A binder for the aspartate racemase of Trichoderma faces a surface where helices, a strand and loops place hydrocarbon side chains among charged and polar groups. Covering hydrocarbon is generally favorable, but each polar group taken out of water needs a new partner. The chemical problem is to meet both demands with one small fold.

The target sequence is: MNFERSAHFVTNNLWDEGGEYLHGKALSLERAGADFIICVSNTWHRVSEAFKKDVKIPLYHIVDPTAKAILGLKVQTVALLGTKATMSSGYLPKEFGSRFGITIVVPTGEEQTYIDDVIFNELAKSQFTDESRHGYLNIVDKLVSRGAQGVILGCTEIPLLIEQKDRPSIPLFNTLELHARGAAEMALAG

The starting minibinder, 63 residues long, is: RSKKRKELAEPFAEKILKLHQEAREDYVDNGDKNSKYDDEKKLEFPDEDGERVRVIIIIHIFI

Predicted complex (target, then binder):
């Protein structure tokens, strides 16, 4: 699914339409002889049950490698950054909580709007400014003051703006990297 | 052994990440109509014993 189609579905709340689009893609990949499927979008995992319907090969869910990294550091409470759709949906917090006992905290509604506006207006266009980087880091600091012991970078664009070296004492969980590494390890194990 | 698997996997993980970044840059530069990158890729990886296991990256979504 390309960016323009994804942004259109997300901004217009067309989750059933996006789920059907991804379902057709999942079936095509199974017919092409894939052994398993990954979806690198945190946002689109909320329709993962719909898009893998009747697909016989497994989905390697983004929560699995992310939760493994969080539990490996023996932390219980982490913040989630992503699109507003990701931070507000309750889907990822429920998955982390029910499957792994990990507590997710999300930014305030105003902070979520700021984060989302930067993603769609700047990061998606390869615009990376010091103002937006400091704005994100300020929200990270506030989430830590509210009890977060680490931060999930729950959008593939966010790691292009903020990096672990920007806050060395606060673990940043880059879901894209964790997912890619976990997928490569899974493929090698057979 | 877990450490060995992580070391063997790293070049393939980097290939996945590079493919994602290249697809992203192509969309930023050329848009969807002129993209030479499909957001659906079939990737093949050898297992620890040198046998090949197929892995497919479903749909890169910028979000």
């Amino acid at each position: 699914m390309n960016f323009e189609r994804s942004a259109h579905f997300v901004t217009n709340n067309l989750w059933d339409e996006g789920g059907e689009y991804l379902h057709g893609k999942a079936l095509s990949l199974e017919r092409a002889g894939a052994d398993f499927i990954i979806c690198v979008s945190n946002t689109w995992h909320r329709v993962s049950e719909a898009f893998k319907k009747d697909v016989k090969i497994p989905l390697y869910h983004i929560v699995d490698p992310t939760a493994k990294a969080i539990l490996g550091l023996k932390v219980q409470t982490v913040a989630l950054l992503g699109t507003k759709a990701t931070m507000s949906s309750g889907y990822l917090p429920k998955e982390f909580g029910s499957r792994f006992g990990i507590t997710i905290v999300v930014p305030t509604g105003e902070e979520q709007t700021y984060i989302d506006d930067v993603i769609f207006n700047e990061l998606a266009k390869s615009q990376f400014t010091d103002e937006s980087r400091h704005g994100y880091l300020n929200i990270v600091d506030k989430l830590v003051s509210r009890g977060a012991q680490g931060v999930i970078l729950g959008c593939t664009e966010i790691p292009l703006l903020i990096e672990q070296k920007d806050r060395p004492s606060i673990p940043l969980f880059n879901t894209l990297e964790l997912h890619a590494r976990g997928a490569a390890e899974m493929a090698l194990a057979g | 052994r877990s450490k060995k698997r992580k070391e063997l996997a790293e070049p393939f993980a980097e290939k996945i990440l590079k493919l994602h970044q290249e697809a992203r840059e192509d969309y930023v530069d050329n848009g969807d109509k002129n993209s030479k990158y499909d957001d659906e890729k079939k990737l093949e990886f050898p297992d620890e014993d040198g046998e090949r296991v197929r892995v497919i990256i479903i749909i890169h979504i910028f979000i």

All structures and outcomes here are computed rather than measured, so every effect on binding is a prediction. The binder presents a long helix, two strands and several loop segments, including its C-terminal tail. Each mutant is made from the best design so far, called the baseline, and mutations always refer to the binder.

Given I16A and R54P, the model expects diminished binding, and the baseline stays. The binder's helical Ile16 normally rests against target Ala180, while the backbone of Arg54, in its second strand, hydrogen-bonds to target Asp35. The mutant cannot be placed reliably on the target. Proline lacks an amide hydrogen and may disrupt strand pairing, but the smaller alanine could also contribute.

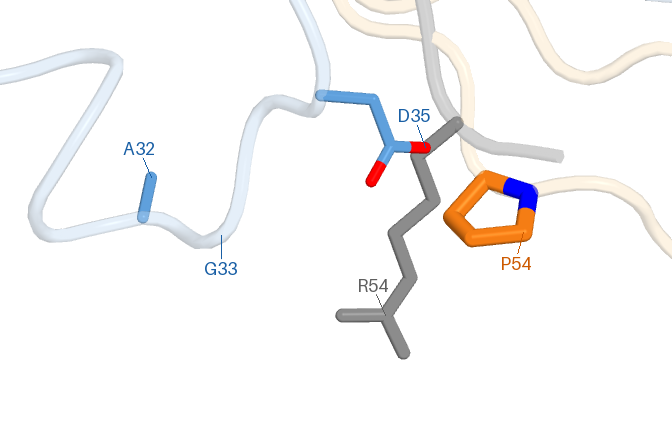
The R54P site beside target Ala32, Gly33 and Asp35, with the old side chain gray, the new one orange and target residues blue. Here and below, any dashes link polar atoms that lie close in one sampled model; some don't hold up in repeat predictions, and the text doesn't count them.

If A13V and I63V go ahead, the baseline is predicted to be roughly matched. On the binder's helix, Val13 keeps target Arg181 and adds Ala180. In the tail, Val63 still meets target Thr43 and Thr83, and its backbone gains hydrogen bonds to Ser41 and Asn42. These extra contacts bring no evident benefit, and neither mutation is kept.

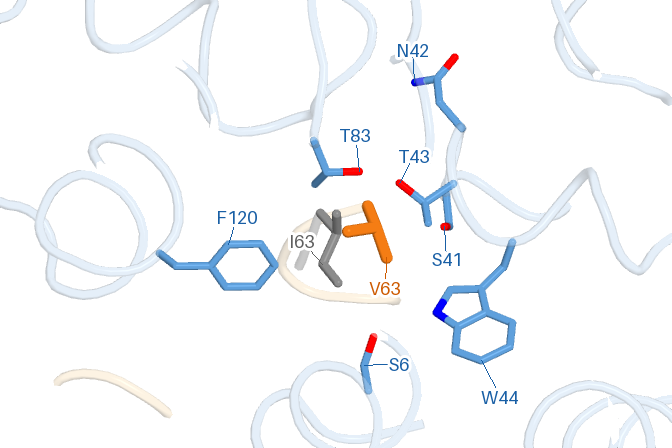
The I63V site with target Ser41, Asn42, Thr43 and Thr83.

Per the model, Y27D with I59A probably leaves recognition intact. Tyr27 of the binder's helix has no lasting partner, whereas Asp27 reaches target Asn2 and hydrogen-bonds to the backbone of Phe3. Strand position 59 only grazes the target with either side chain. Binder Asp39 loses some of its hold on the target's N-terminus, possibly offsetting the gain, and the baseline stands.

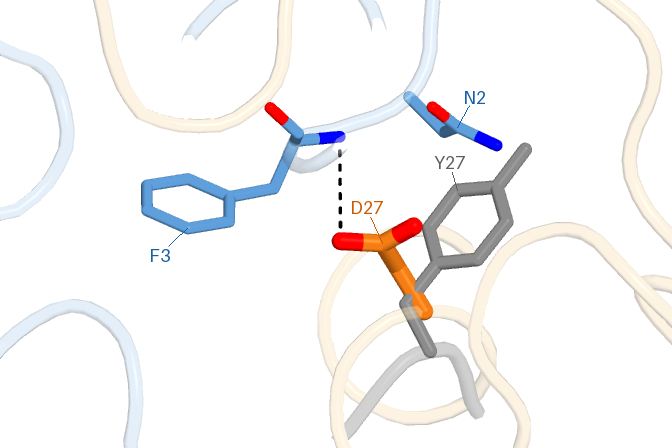
The Y27D site with target Asn2 and Phe3.

Predicted binding under R5T and I61V is preserved. The short Thr5 gives up most of the binder helix's contact at this position, previously with target Glu185 and Ala189. In the tail, Val61 settles against target Met1, Cys39, Ser41 and Trp44, where isoleucine made only glancing contact. A loss at one end may balance a gain at the other, and the pair is not adopted.

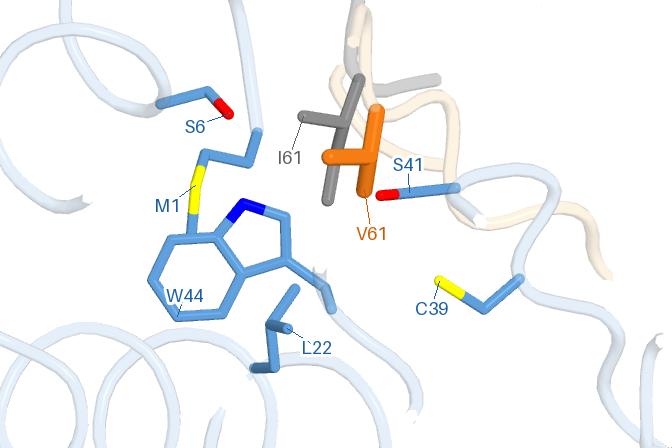
The I61V site with target Met1, Cys39, Ser41 and Trp44.

Given R5H and L17Y, the model expects weaker binding, so both are dropped. Binder His5 still meets target Glu185 and trades Ala189 for Leu188. In mid-helix, Leu17 fits against target Leu176, Glu177 and Ala180; tyrosine keeps only Leu176 of these and hydrogen-bonds to Asn174. Binder Arg24 also loses its salt bridge to target Glu157, suggesting that the larger ring may displace the helix.

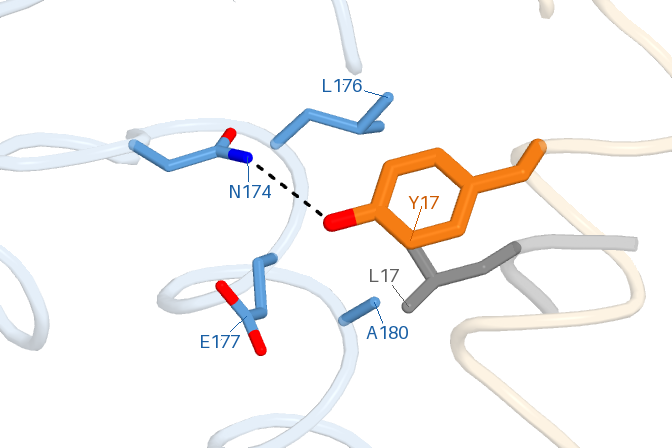
The L17Y site with target Asn174, Leu176, Glu177 and Ala180.

If Q21L and D39N are introduced, the mutant is expected to bind about as well as the baseline, which is retained. Helix position 21 only brushes target Leu160, so a leucine there probably buries little. In the binder's loop, Asn39 touches target Asn2 but lacks the aspartate's hydrogen bonds to the backbone of Met1 and Asn2. Those bonds appear dispensable.

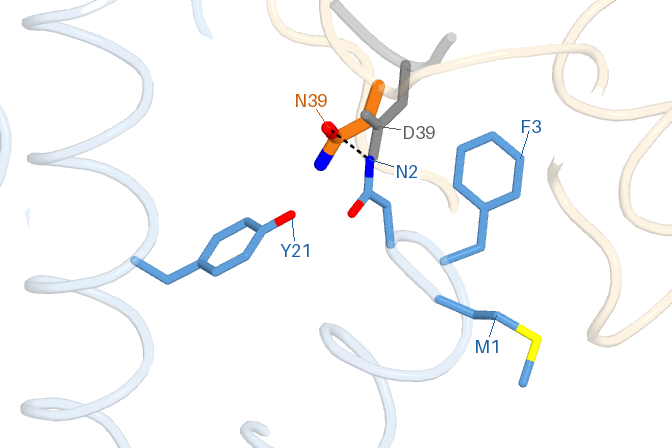
The D39N site with target Met1, Asn2, Phe3 and Tyr21.

Per the model, R52K with H60I probably enhances recognition, and this mutant becomes the baseline. Both positions lie in the binder's second strand, where neither Arg52 nor Lys52 has a steady target partner. His60 merely skims the surface, but Ile60 nestles against target Met1, Ser41 and Trp44. Replacing a polar ring with hydrocarbon beside methionine and tryptophan is a plausible source of the gain, although neither mutation is tested alone.

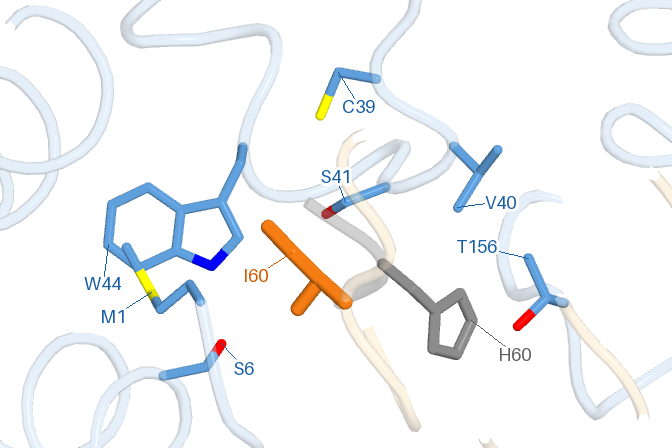
The H60I site with target Met1, Ser41 and Trp44.

Computed binding under L17F and E40K is severely impaired, and the mutant is discarded. No dependable bound arrangement emerges, leaving only the old contacts as clues. Phenylalanine puts a ring where binder Leu17 fits against target Leu176, Glu177 and Ala180. Lysine reverses the charge of the binder's loop residue Glu40, which forms a salt bridge with target Lys25. Crowding, repulsion or both could be responsible.

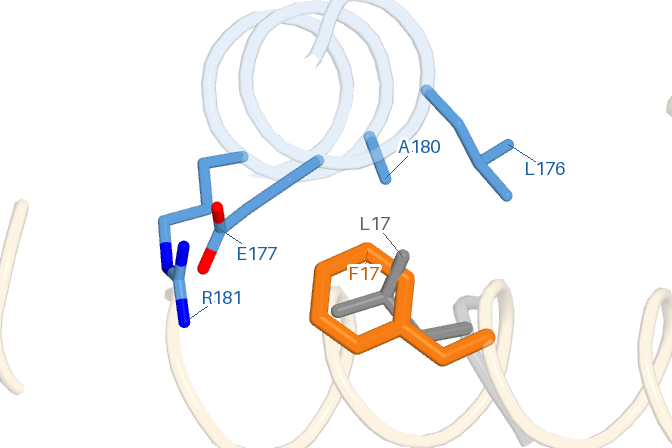
The L17F site with target Leu176, Glu177, Ala180 and Arg181.

Given R5A and I56P, the model expects greatly diminished binding, and the baseline holds. Binder Ala5 no longer reaches target Glu185 or Ala189. In the second strand, Pro56 still touches target Leu29 and Ala34 but loses the backbone hydrogen bonds that isoleucine makes with Phe36 and Ile38. These bonds join binder and target strands into a shared sheet, so broken pairing is a likely explanation.

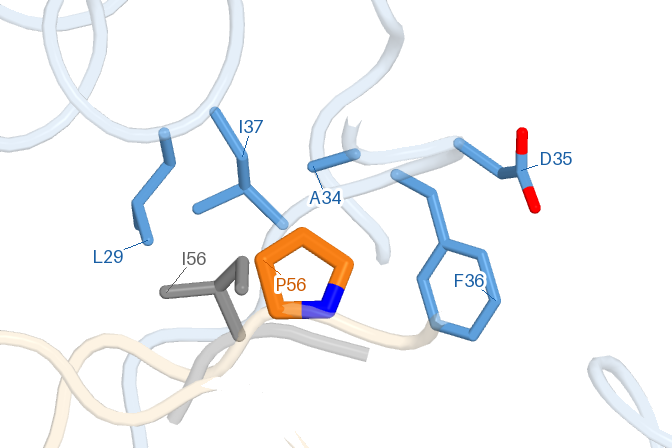
The I56P site with target Leu29, Ala34 and Phe36.

If L17Y and R24N go ahead, the baseline is predicted to remain by far the better binder. From the binder's helix, Arg24 forms a salt bridge with target Glu157 and hydrogen-bonds to Ser126 and the backbone of Leu123. Asparagine is neutral and probably too short to span this network. The rejected mutant has no trustworthy modelled position, however, and Tyr17 may share the blame.

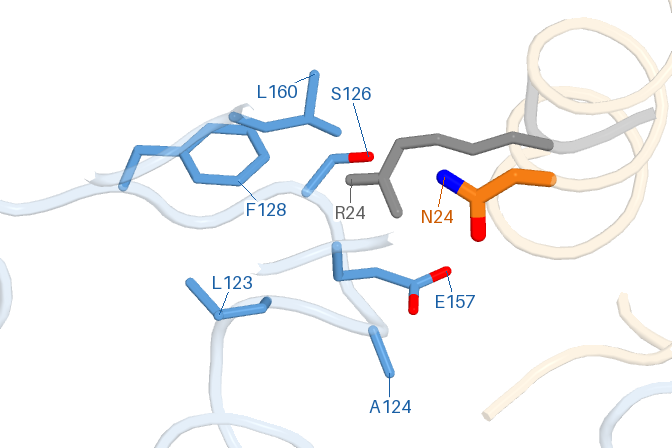
The R24N site with target Leu123, Ser126, Glu157 and Leu160.

Per the model, R54K with I58M probably impairs recognition, and neither is kept. Both loosen the binder's second strand. Lys54 loses the backbone hydrogen bonds to target Asp35, while Met58 stays paired with target Ile38 but loses its bond to Val40 and its contact with Ile37. Beta-branched isoleucine favors an extended backbone, which flexible methionine may support less well.

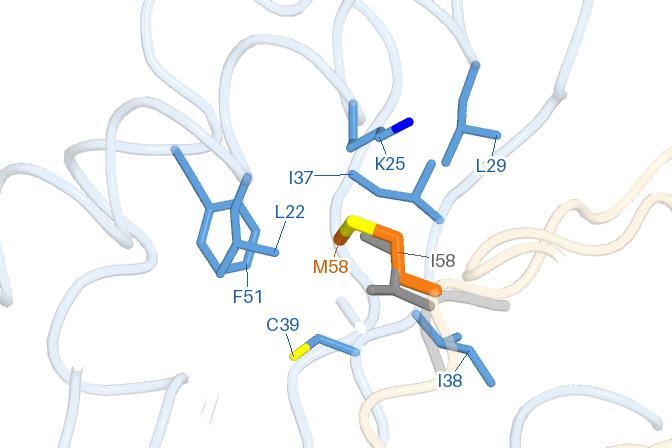
The I58M site with target Ile37, Ile38 and Phe51.

Modelled binding under D47V and F62N is impaired, leaving the baseline in place. In the binder's first strand, Val47 loses the aspartate's contact with target Leu188, and neighboring Glu48 loses its backbone bond to that residue. In the tail, Phe62 lies against target Phe3, Ala124 and Glu157, whereas Asn62 hydrogen-bonds to Ser41 and Thr156. The new polar contacts may not repay the loss of a buried ring, though either mutation could be at fault.

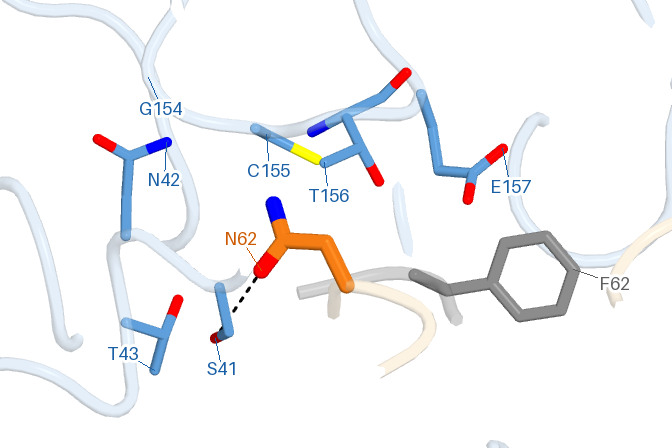
The F62N site with target Ser41, Thr156 and Glu157.

Given H20Y and I56G, the model expects improved binding, and both enter the baseline. The binder's helical His20 contacts target Thr156 and Leu176. Tyr20 retains these, reaches Val40 and adds a hydrogen bond to Glu157, so its ring and hydroxyl seem suited to this partly polar patch. Binder Gly56 gives up side-chain contact with target Leu29 and Ala34 but stays paired with Phe36 and Ile38. Proline does the opposite, which suggests that the backbone matters more here than the side chain, without showing that glycine itself helps.

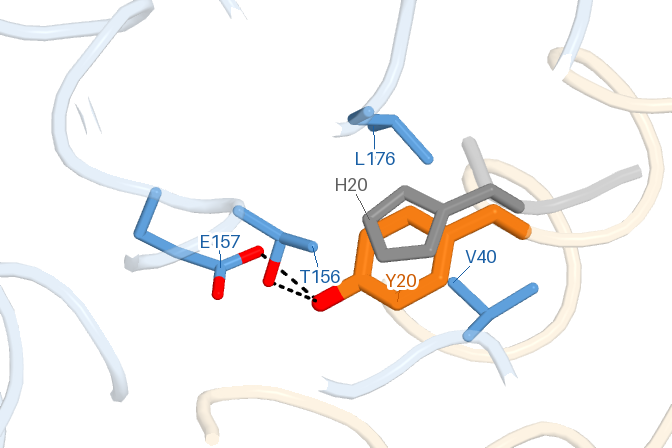
The H20Y site with target Val40, Thr156, Glu157 and Leu176.

If E10V and I57K are made, the baseline is predicted to bind far better than the mutant, and so it stays. Val10 removes the salt bridge from the binder's helix to target Arg181. In the second strand, Ile57 lies against target Ile38, but Lys57 instead meets Leu29 and Ala34 and pairs with Phe36. These partners have previously belonged to binder position 56, hinting that the strand slips out of register to avoid burying a charge.

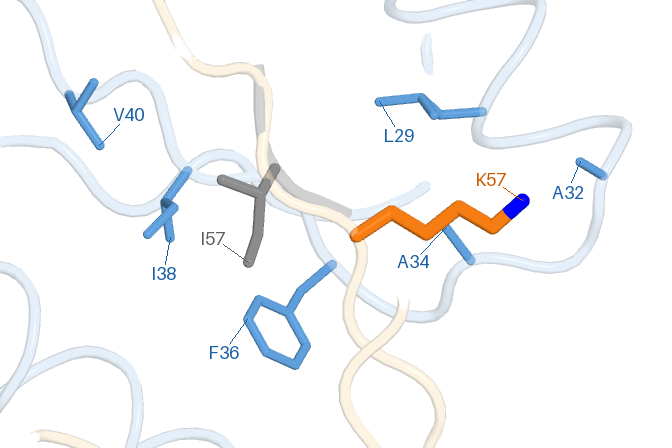
The I57K site with target Leu29, Ala34, Phe36 and Ile38.

Per the model, F12L with D38R probably enhances recognition, and the pair is carried forward. On the binder's helix, Leu12 meets target Leu188 as phenylalanine does. In the loop, Asp38 has no stable partner, whereas Arg38 touches target Asn2 and forms a backbone hydrogen bond with Met1. Because that bond uses the main chain, a change in loop shape may matter more than the new charge. The separate contributions of the mutations remain unresolved.

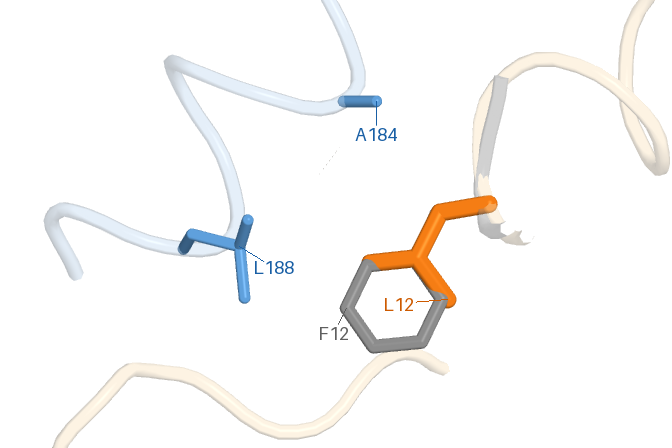
The F12L site with target Ala184 and Leu188.

Predicted binding under D32G and K42I is essentially preserved, and the baseline is unchanged. In the binder's loop, Gly32 loses hydrogen bonds to the backbone of target Phe3 and Glu4, but also removes a negative charge close to Glu4. In the first strand, Ile42 exchanges a hydrogen bond to target Ala32 for broader nonpolar contact with Leu29, Ala32 and Ala34. The costs and benefits may cancel.

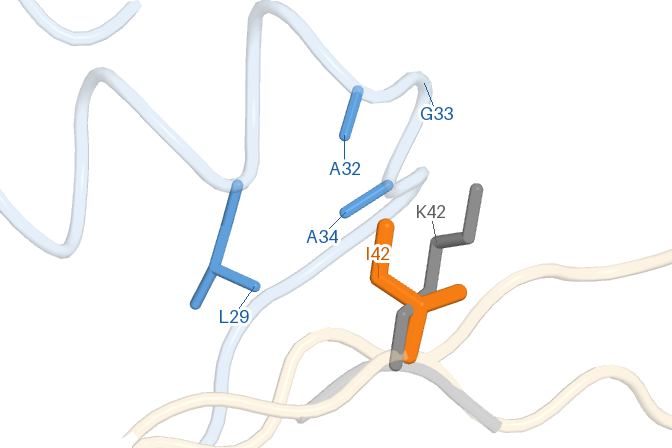
The K42I site with target Leu29, Ala32, Gly33 and Ala34.

Given E40Y and I63D, the model expects little change in binding, and neither is adopted. Binder Tyr40 loses the salt bridge to target Lys25 but lies along Lys25, Ser28 and Leu29. At the binder's tip, Asp63 abandons the isoleucine's contacts with target Phe3, Val10 and Phe120, among others, and its side chain hydrogen-bonds to Ser41 and Thr43. This region apparently offers partners to either kind of chemistry.

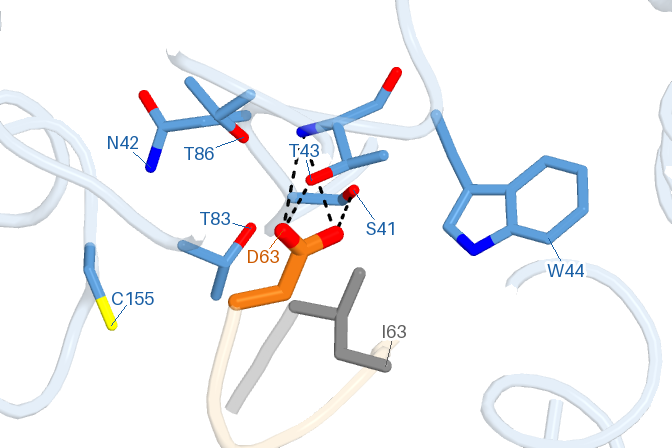
The I63D site with target Ser41, Asn42 and Thr43.

If A13V and I61F go ahead, the baseline is predicted to remain the better binder. Binder Val13 touches the same target residues as alanine, Ala180 and Arg181, while nearby binder Ala9 loses target Ala184 and Glu185. In the tail, Ile61 rests on target Phe3, but the larger Phe61 only grazes it and Met1. The earlier tolerance of A13V casts suspicion on the ring, although that mutant differs at other positions too.

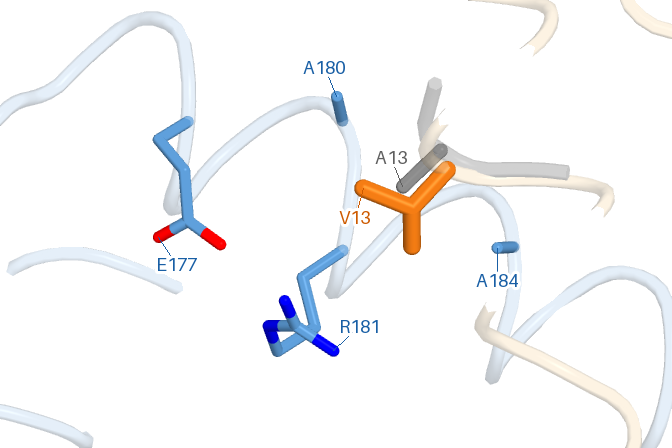
The A13V site with target Glu177, Ala180, Arg181 and Ala184.

The best design overall carries F12L, H20Y, D38R, R52K, I56G and H60I. Its interface is modelled with confidence, and it is predicted to bind far better than the starting design.

Its sequence is: RSKKRKELAEPLAEKILKLYQEAREDYVDNGDKNSKYRDEKKLEFPDEDGEKVRVGIIIIIFI

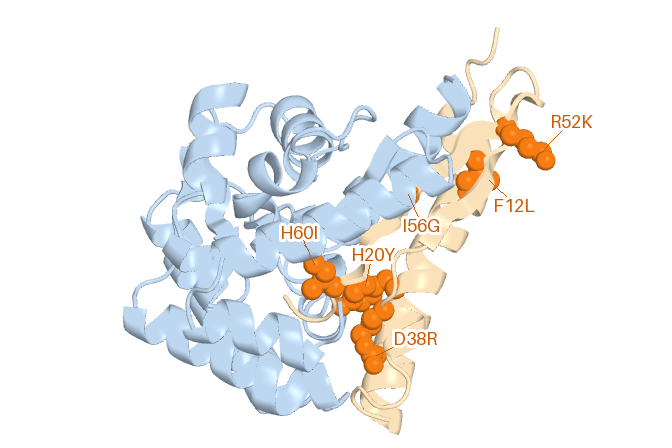
The final complex, with the target pale blue, the binder pale orange and the side chains that differ from the start as orange spheres.

The predictions favor a binder whose strand pairs, through positions 54, 56 and 58, with the target backbone from Asp35 to Val40. Binder position 56 can do without a side chain, while isoleucine suits 57, 58 and 60, the last beside target Trp44. Along the binder's helix, they favor an acid at 10 for target Arg181, leucine at 12 and 17 and isoleucine at 16 against the target's C-terminal helix, and tyrosine at 20 with arginine at 24 around target Glu157. The binder's Arg38 and Phe62 help engage the target's N-terminal segment, whereas position 63 accepts either nonpolar or acidic side chains.

Since the mutations come in pairs, the warnings are also inferences. The predictions disfavor proline in the binder's pairing strand, lysine at 57 or facing target Lys25, methionine at 58, aromatic rings at 17 and 61, and short polar replacements for Arg24 or Phe62.